# Tuning a nanobody against a DUF721 domain

The nanobody covers a largely hydrophobic helical face, a neighbouring loop and an exposed strand edge on its target, a DUF721 domain-containing protein from a Marinimicrobia bacterium. All structures and binding effects here are computed rather than measured, reflecting how a prediction rates each interface.

Target sequence: MRSLKQALNDFIGRADIDKPIAQGSALLMWDEIVGPKVRKNTEATAIESGVLIVRSTNAVWRQELQLKKRKIIEKLNKKIGNEIVKDIRFL

Starting nanobody: QVQLVESGGGLVQAGGSLRLSCAASRYISDNSLWAWFRRAPGKEREFVAAIDVRDGSTYYADSVKGRFTISRDHAKNTVSLQMNSLRPEDTAVYYCAIFEYDRTPSSATIRLYWGQGTRVTVSA

A model of the two together, with the target as the first chain:
Amino acid sequence: MRSLKQALNDFIGRADIDKPIAQGSALLMWDEIVGPKVRKNTEATAIESGVLIVRSTNAVWRQELQLKKRKIIEKLNKKIGNEIVKDIRFL
Amino acid sequence: QVQLVESGGGLVQAGGSLRLSCAASRYISDNSLWAWFRRAPGKEREFVAAIDVRDGSTYYADSVKGRFTISRDHAKNTVSLQMNSLRPEDTAVYYCAIFEYDRTPSSATIRLYWGQGTRVTVSA
């Protein structure tokens, strides 16, 4: 009966933020969108008003992912079903 | 930042029980969802259970409903997962996670914190 989507909806719906389920879902979908190699070297840690914050283990991965940022954003938003992720900040 | 530390994992025979615990390094605000996820070998991470810190509402994946119970101890700043009637399919690394909502007049942020995980093995 109760799912993760329902838990996030109930939790975030109280917070009166724009499209709260979709923003919470973006944090979990990072791992699904990027390949295994990227997944092992990164972590999506926060989303702030549409900006997804991703920590990486080294500068080489950070530089590579910066080049692919637009495609990653497109894939994330397509999977979410809304234009939720506006940018990605790599740490 | 918050550090999450899981404990209670181990080896148990099918039909047995385990209780997992997760301690947070600081107070967890009422605007938080405390959750358990698991990852079985070769599979994607899946949701197990969650508890809303503000009102105590609980949520469960269909695969564990009726067998697992999530509860929170406010005084000890911990969340627990009581796992009964364990099956070999429950074998996984179990991760504690917290979604924390933080709003200022100028921004709204959802943060996600993960623990390191505790291994649960259920033998036939």

Numbering runs sequentially along each chain, not by an antibody scheme, and residues are the nanobody's unless marked as the target's. Each mutant is built on and compared with the incumbent, the best design so far.

## Mutant 1

Thr58 to Trp with Phe99 to Trp is predicted to impair binding. In the starting design, Thr58 in CDR2 only grazes the target, whereas Phe99 in CDR3 nestles against target Leu8, Phe11 and Leu28. The mutant cannot be placed reliably. The larger indole may crowd that hydrophobic patch, though either substitution could be responsible.

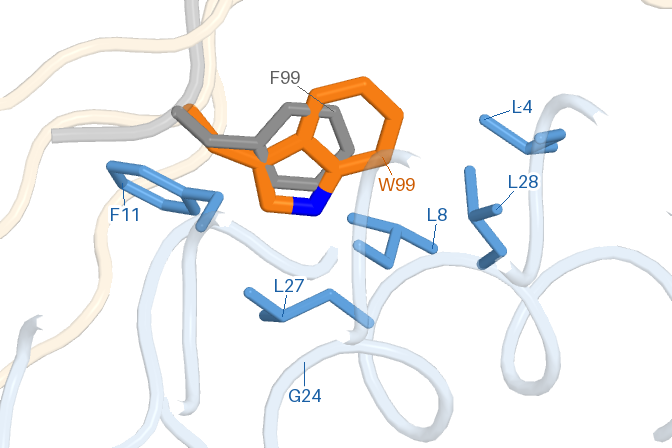
Phe99 to Trp near target Leu8, Phe11 and Leu28, with the old side chain gray, the new one orange and target residues blue. These views use one predicted model apiece and draw its polar contacts as dashes; only those that persist from model to model count as bonds in the text.

## Mutant 2

With Glu100 to His and Ile110 to Leu, both in CDR3, the nanobody is expected to be a stronger binder. Leu110 keeps the backbone hydrogen bond to target Ile47 and the packing on target Ile12 and Leu27, while trading target Ile17 for Gln23. Leucine branches farther from the backbone, which may suit this hollow. Position 100 only skims target Phe11 either way, but losing its charge could also matter. This mutant becomes the incumbent.

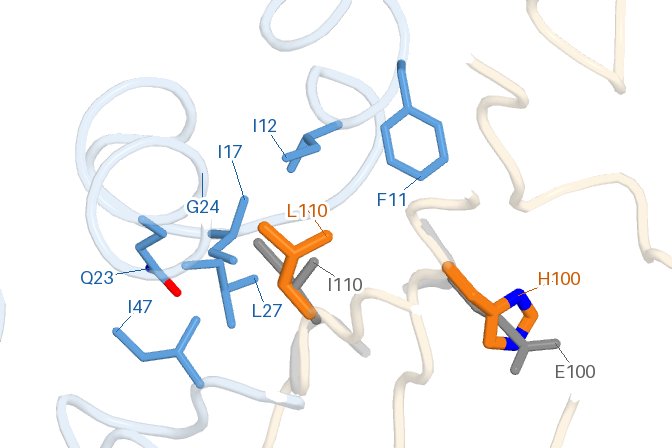
Ile110 to Leu and Glu100 to His, with target Phe11, Ile12, Gln23, Leu27 and Ile47.

## Mutant 3

Asn31 to Phe plus His100 to Ile gives a much poorer predicted binder. Position 31 in CDR1 stays at the fringe of target Phe11 despite its new ring, and Ile100 loses even the histidine's glancing contact. Both add hydrophobic surface without finding a real partner, although the contacts hardly explain so large a drop.

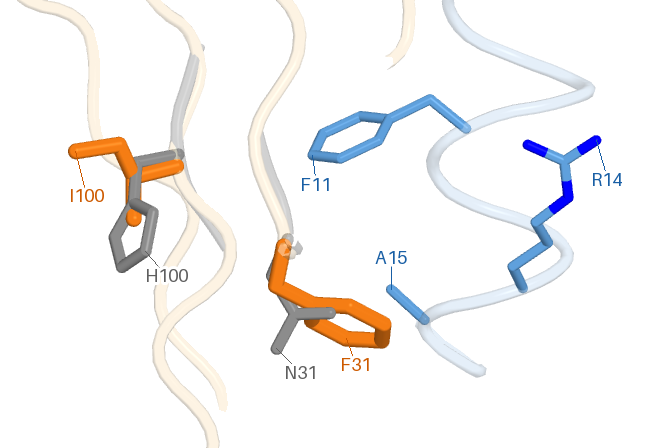
Asn31 to Phe and His100 to Ile beside target Phe11, Arg14 and Ala15.

## Mutant 4

In CDR2, Ser57 to Trp and Tyr59 to Glu are predicted to impair binding severely. Tyr59 lies along target Arg2, Gln6 and Ala7 and hydrogen bonds to target Arg2 and Asp10. Glu59 loses those bonds and the contact with target Gln6, and its charge probably sits poorly near the aspartate. Trp57 reaches target Ala7, apparently without compensating.

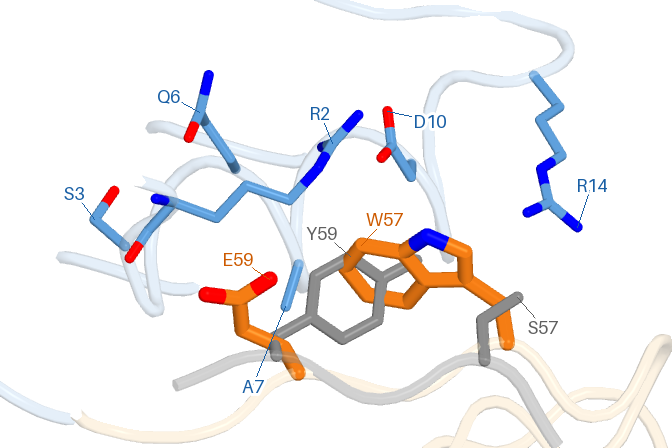
Tyr59 to Glu and Ser57 to Trp against target Arg2, Gln6, Ala7 and Asp10.

## Mutant 5

Combining Ser32 to His, Ser57 to Thr and Thr109 to Ser is expected to make a far weaker binder. Ser109 still touches target Glu48 but loses threonine's hydrogen bond to it, perhaps because an unbranched side chain holds the local geometry less firmly. Positions 32 and 57 have little or no target contact before or after, but indirect effects remain possible.

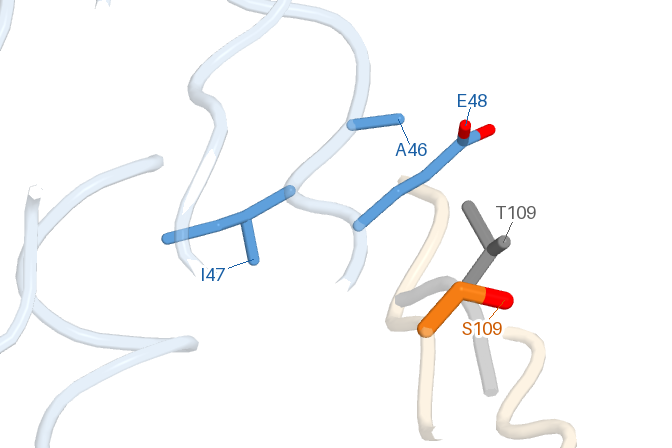
Thr109 to Ser alongside target Ala46, Ile47 and Glu48.

## Mutant 6

Asp52 to Ile plus Thr109 to Ile gives a better predicted binder. The incumbent's Asp52 only brushes target Phe11 and Arg14, whereas Ile52 rests on target Asp10 and Phe11. A nonpolar group plausibly suits a spot between an acid and an aromatic ring better than a carboxylate does. Ile109 gives up the hydrogen bond to target Glu48 but packs against target Ala46 and Glu48. That bond therefore looks dispensable; the strand-favoring beta branch shared by threonine and isoleucine may matter more. Both substitutions carry forward.

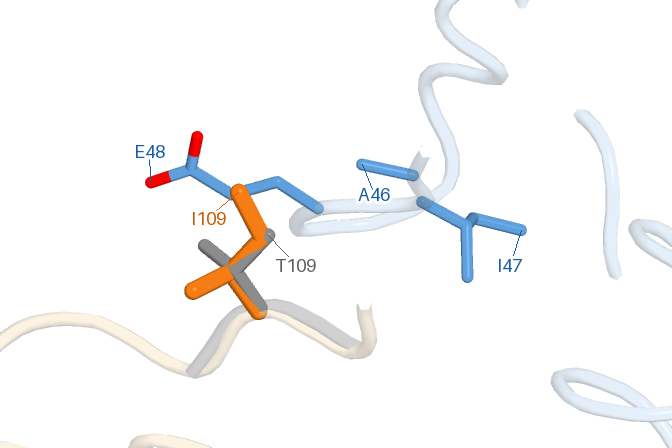
Thr109 to Ile alongside target Ala46, Ile47 and Glu48.

## Mutant 7

Together, Thr58 to Ile, Tyr101 to Leu and Ala108 to Ser are predicted to improve binding. Where Tyr101 leans on target Phe11 and Ile12, Leu101 meets Asp16 and Ile17 in the target's loop. Ala108 scarcely engages the target, but Ser108 hydrogen bonds to the backbone of target Asp16 and contacts target Ile17. The unchanged Arg103 also gains a salt bridge to target Asp16. Since position 58 makes no lasting contact, a closer grip on the loop is the likeliest explanation. This is the new incumbent.

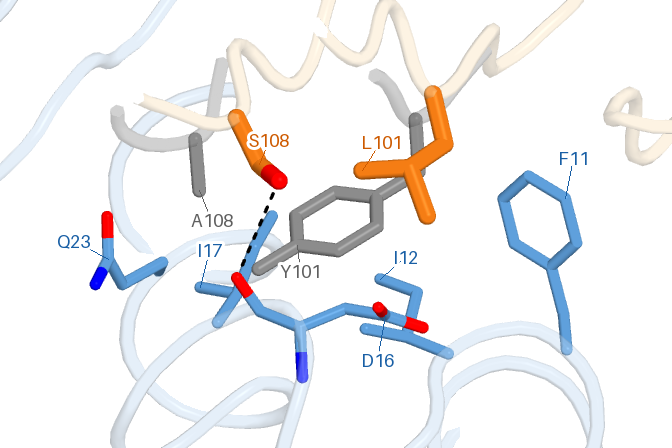
Tyr101 to Leu and Ala108 to Ser among target Phe11, Ile12, Asp16 and Ile17.

## Mutant 8

The mutant carrying Asn31 to Tyr, Leu101 to Ile and Ser108 to Tyr is expected to be a much weaker binder. Tyr31 reaches target Ala15, Ile101 shifts toward target Phe11 and Ile12, and Tyr108 hydrogen bonds to target Gln23. However, positions 101, 103 and 108 all let go of target Asp16, and Ser107 loses its hydrogen bond to target Glu48. Those losses seem to outweigh the gains.

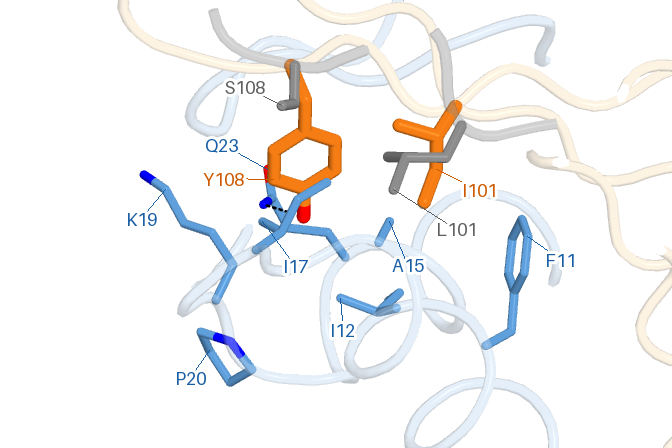
Ser108 to Tyr and Leu101 to Ile, with target Phe11, Ile12, Ile17 and Gln23.

## Mutant 9

Ile58 to Met and Arg103 to Asn are predicted to impair binding sharply. Position 58 stays clear of the target. Short, neutral Asn103 cannot replace arginine's salt bridge to target Asp16, and Leu101 also loses touch with that aspartate. This points to the charge pair as the main loss.

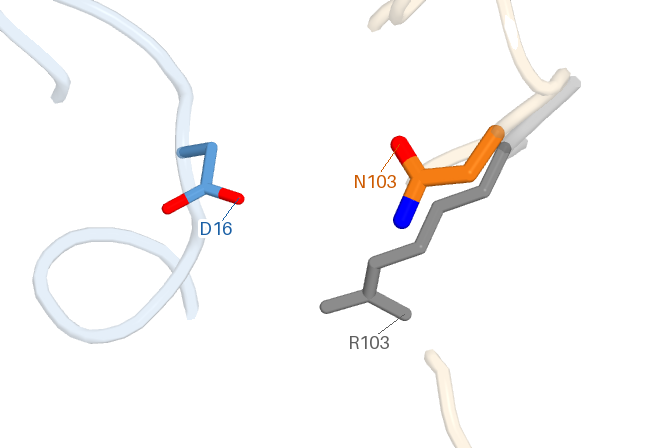
Arg103 to Asn, shown with target Asp16.

## Mutant 10

Changing Tyr59 to Arg and Arg111 to Asn yields a far poorer predicted binder. The incumbent's Tyr59 covers target Gln6, Ala7 and Asp10 and hydrogen bonds to the aspartate, while Arg111 merely skirts target Thr45 and Ala46. No dependable bound structure emerges, so it is only an inference that flexible arginine cannot stand in for the flat ring.

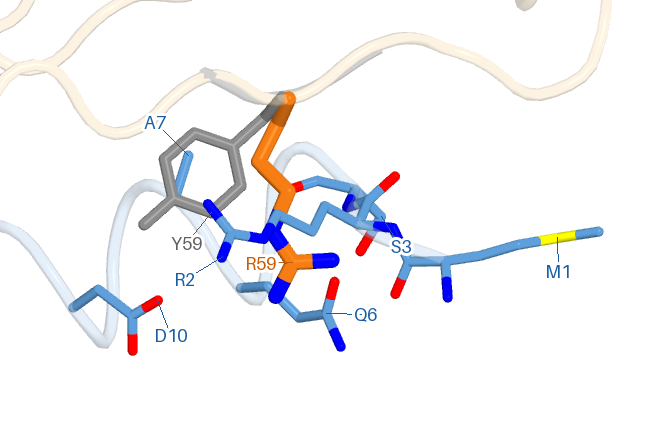
Tyr59 to Arg, overlaid on the incumbent's pose, near target Gln6, Ala7 and Asp10.

## Mutant 11

With Ile52 to Lys, Ser108 to Asn and Leu110 to Phe, a much weaker binder is expected. Lys52 retains target Phe11 but loses target Asp10, forming no salt bridge, and Asn108 preserves serine's contacts. Phe110 keeps leucine's partners and adds target Phe11, Gln23 and Gly24. Touching more of the target may here mean crowding rather than a better fit.

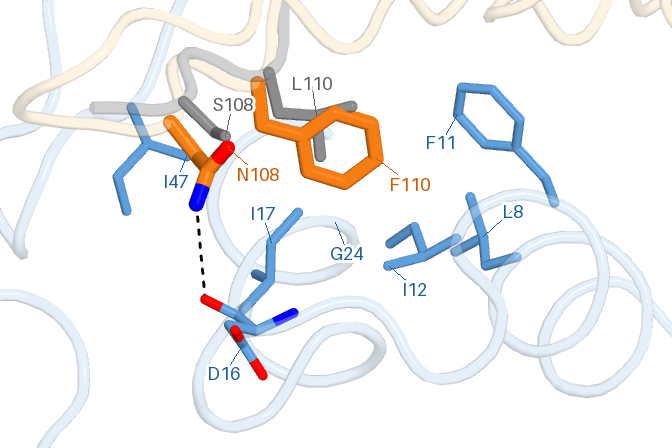
Leu110 to Phe and Ser108 to Asn among target Phe11, Ile12, Asp16, Gly24 and Ile47.

## Mutant 12

Phe99 to Glu with Arg103 to Tyr is predicted to impair binding greatly. The mutant's placement is uncertain, but the old contacts suggest why. A carboxylate would face hydrophobic target Leu8, Phe11 and Leu28, where shedding water is costly, and tyrosine has no positive charge to offer target Asp16.

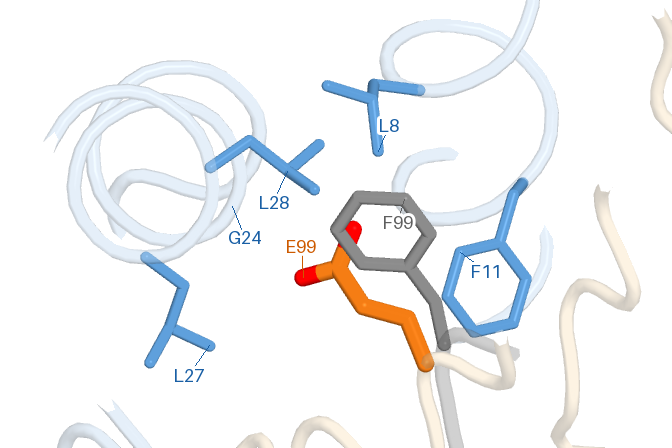
Phe99 to Glu near target Leu8, Phe11 and Leu28.

## Mutant 13

His100 to Met plus Arg111 to Tyr makes a poorer predicted binder. Met100 loses the faint contact with target Phe11, while Tyr111 settles on target Ala46, which arginine only grazes. These small changes do not account for the result.

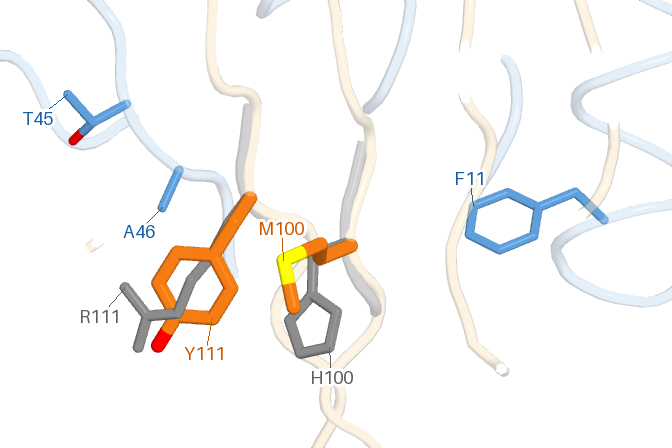
Arg111 to Tyr and His100 to Met, with target Phe11, Thr45 and Ala46.

## Mutant 14

Ser107 to Asn, Ser108 to Ala and Ile109 to Arg are expected to produce a weaker binder. Asn107 hydrogen bonds to target Ser49 instead of Glu48. Arg109 forms a salt bridge with target Glu48 but also approaches the like charge of target Arg89. Meanwhile Ala108, lacking a hydroxyl, loses the hydrogen bond to target Asp16, which Leu101 and Arg103 release too. The new charge pair probably cannot repay a looser hold on the loop.

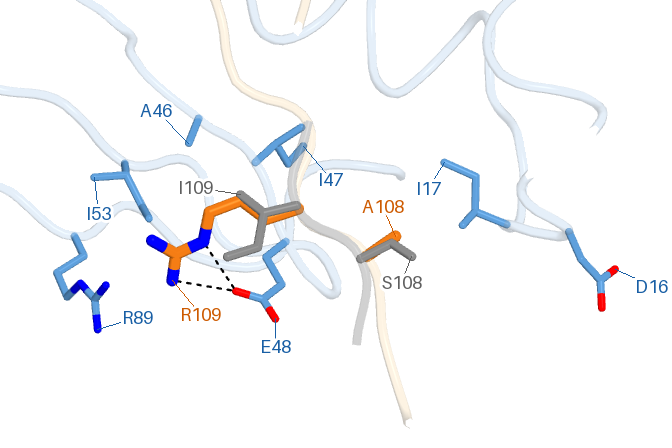
Ile109 to Arg and Ser108 to Ala, with target Asp16, Ile17, Glu48 and Arg89.

## Mutant 15

Introducing Ile28 to Val, Ser57 to Ala and Pro105 to Glu is predicted to impair binding heavily. None of these positions holds a stable target contact before or after, yet Leu101 comes away from target Asp16 and Ile17. Proline restricts the backbone, so its removal may alter the shape of CDR3, though the contacts cannot establish that.

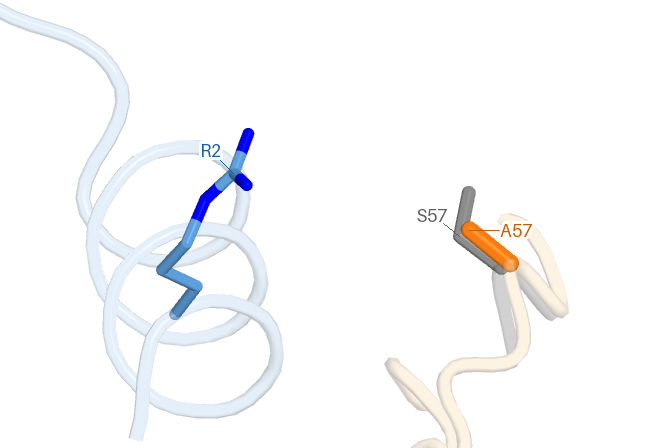
Ser57 to Ala, shown with target Arg2.

## Mutant 16

The combination of Leu33 to Val, Leu110 to Gly and Arg111 to Gln is a far poorer predicted binder. In the incumbent, Leu33 touches target Ala7 and Phe11, Leu110 sits among target Ile12, Leu27 and Ile47, and Arg111 is peripheral. There is no trustworthy model of the new complex, but valine has less reach, and glycine would presumably leave a cavity and loosen the backbone pairing.

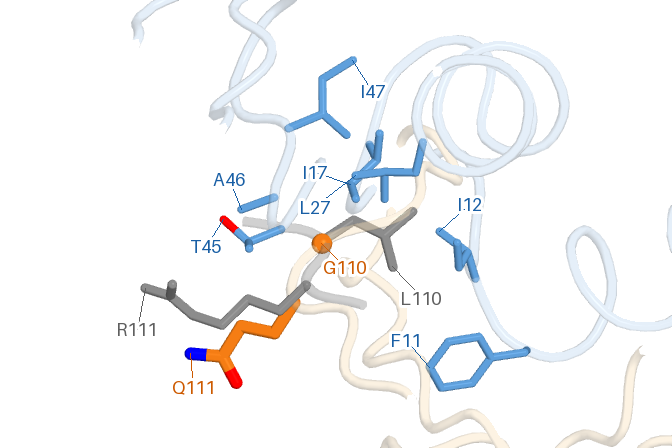
Leu110 to Gly and Arg111 to Gln, overlaid on the incumbent's pose, with target Ile12, Leu27, Thr45 and Ile47.

## Mutant 17

After Ser32 to Ile, Phe99 to Met and Arg111 to Glu, the nanobody is expected to be a much weaker binder. Of the replaced residues, only Phe99 is firmly engaged, on target Leu8, Phe11 and Leu28. With the mutant's bound arrangement unresolved, one guess is that this patch needs the ring's shape as well as its hydrophobicity. The charge reversal at 111 could also contribute.

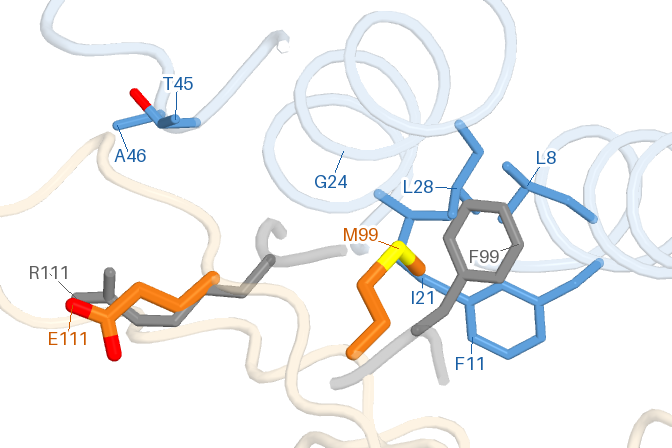
Phe99 to Met and Arg111 to Glu, with target Leu8, Phe11, Leu28, Thr45 and Ala46.

## Mutant 18

Asp30 to Gly, Asp55 to Asn and Arg111 to Tyr are predicted to impair binding drastically. Neither aspartate consistently touches the target, and Arg111 only borders target Thr45 and Ala46. The mutant finds no convincing binding position, and the old contacts leave the reason open.

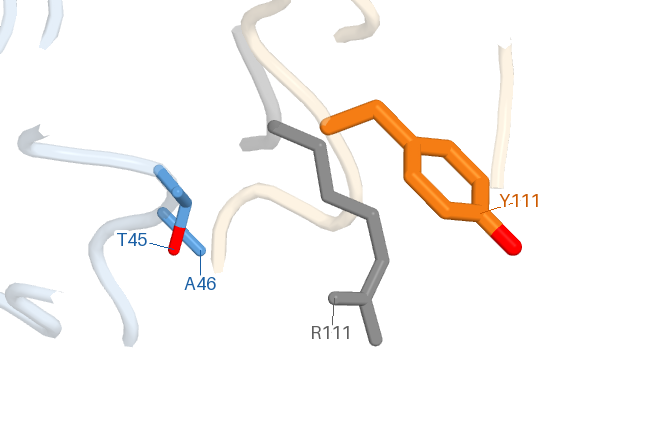
Arg111 to Tyr, overlaid on the incumbent's pose, beside target Thr45 and Ala46.

## Mutant 19

Ser32 to Leu with Ile52 to His gives a poorer predicted binder. Position 32 remains at the edge of target Phe11. His52 keeps isoleucine's contact with that ring but, like lysine earlier, loses target Asp10, and Leu101 slips off target Asp16. A compact aliphatic side chain may fit position 52 better.

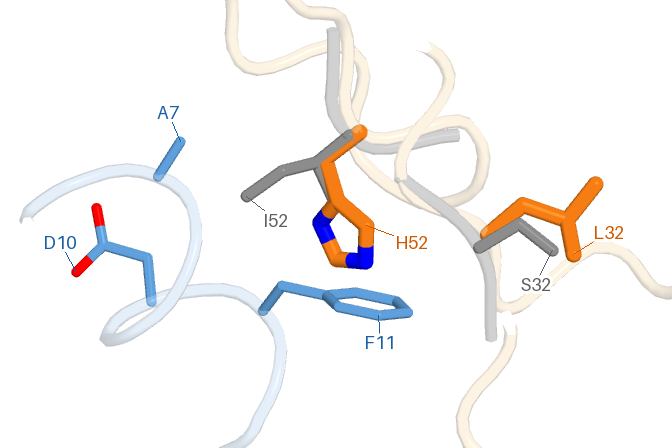
Ile52 to His and Ser32 to Leu near target Ala7, Asp10 and Phe11.

## The resulting design and what the target wants

The best design is mutant 7, a far better predicted binder than the start, with a confidently modelled interface. It carries Asp52 to Ile, Thr58 to Ile, Glu100 to His, Tyr101 to Leu, Ala108 to Ser, Thr109 to Ile and Ile110 to Leu.

Final sequence: QVQLVESGGGLVQAGGSLRLSCAASRYISDNSLWAWFRRAPGKEREFVAAIIVRDGSIYYADSVKGRFTISRDHAKNTVSLQMNSLRPEDTAVYYCAIFHLDRTPSSSILRLYWGQGTRVTVSA

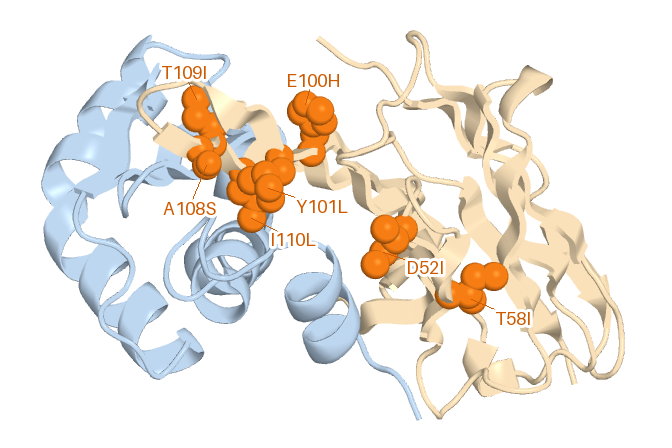
The whole final complex, with the target pale blue, the nanobody pale orange and side chains that differ from the start as orange spheres.

No substitution is tested alone, so preferences at individual positions are inferred. On the helical face, the predictions favor well-fitted hydrophobic groups: Phe99 against target Leu8, Phe11 and Leu28, Leu33 and Ile52 around target Phe11, and Tyr59 offering both ring and hydroxyl to target Asp10. Framework Phe37, Phe47 and Trp114, never varied, complete the cover over target Leu4 and Leu28.

Along the strand edge, they favor leucine at 110 and a beta-branched residue at 109, with the backbones of Leu110 and Leu112 paired to target Ile47 and Thr45. At the loop, they favor Leu101, a small hydrogen bond donor at 108 and positively charged Arg103, all converging on target Asp16.

The predictions argue against replacing Phe99, putting a charge at 59, using glycine or an aromatic ring at 110, or disturbing the hold on target Asp16. His100, Pro105 and Arg111 also deserve caution: they contact the target little or not at all, yet every mutant replacing one is a poorer predicted binder.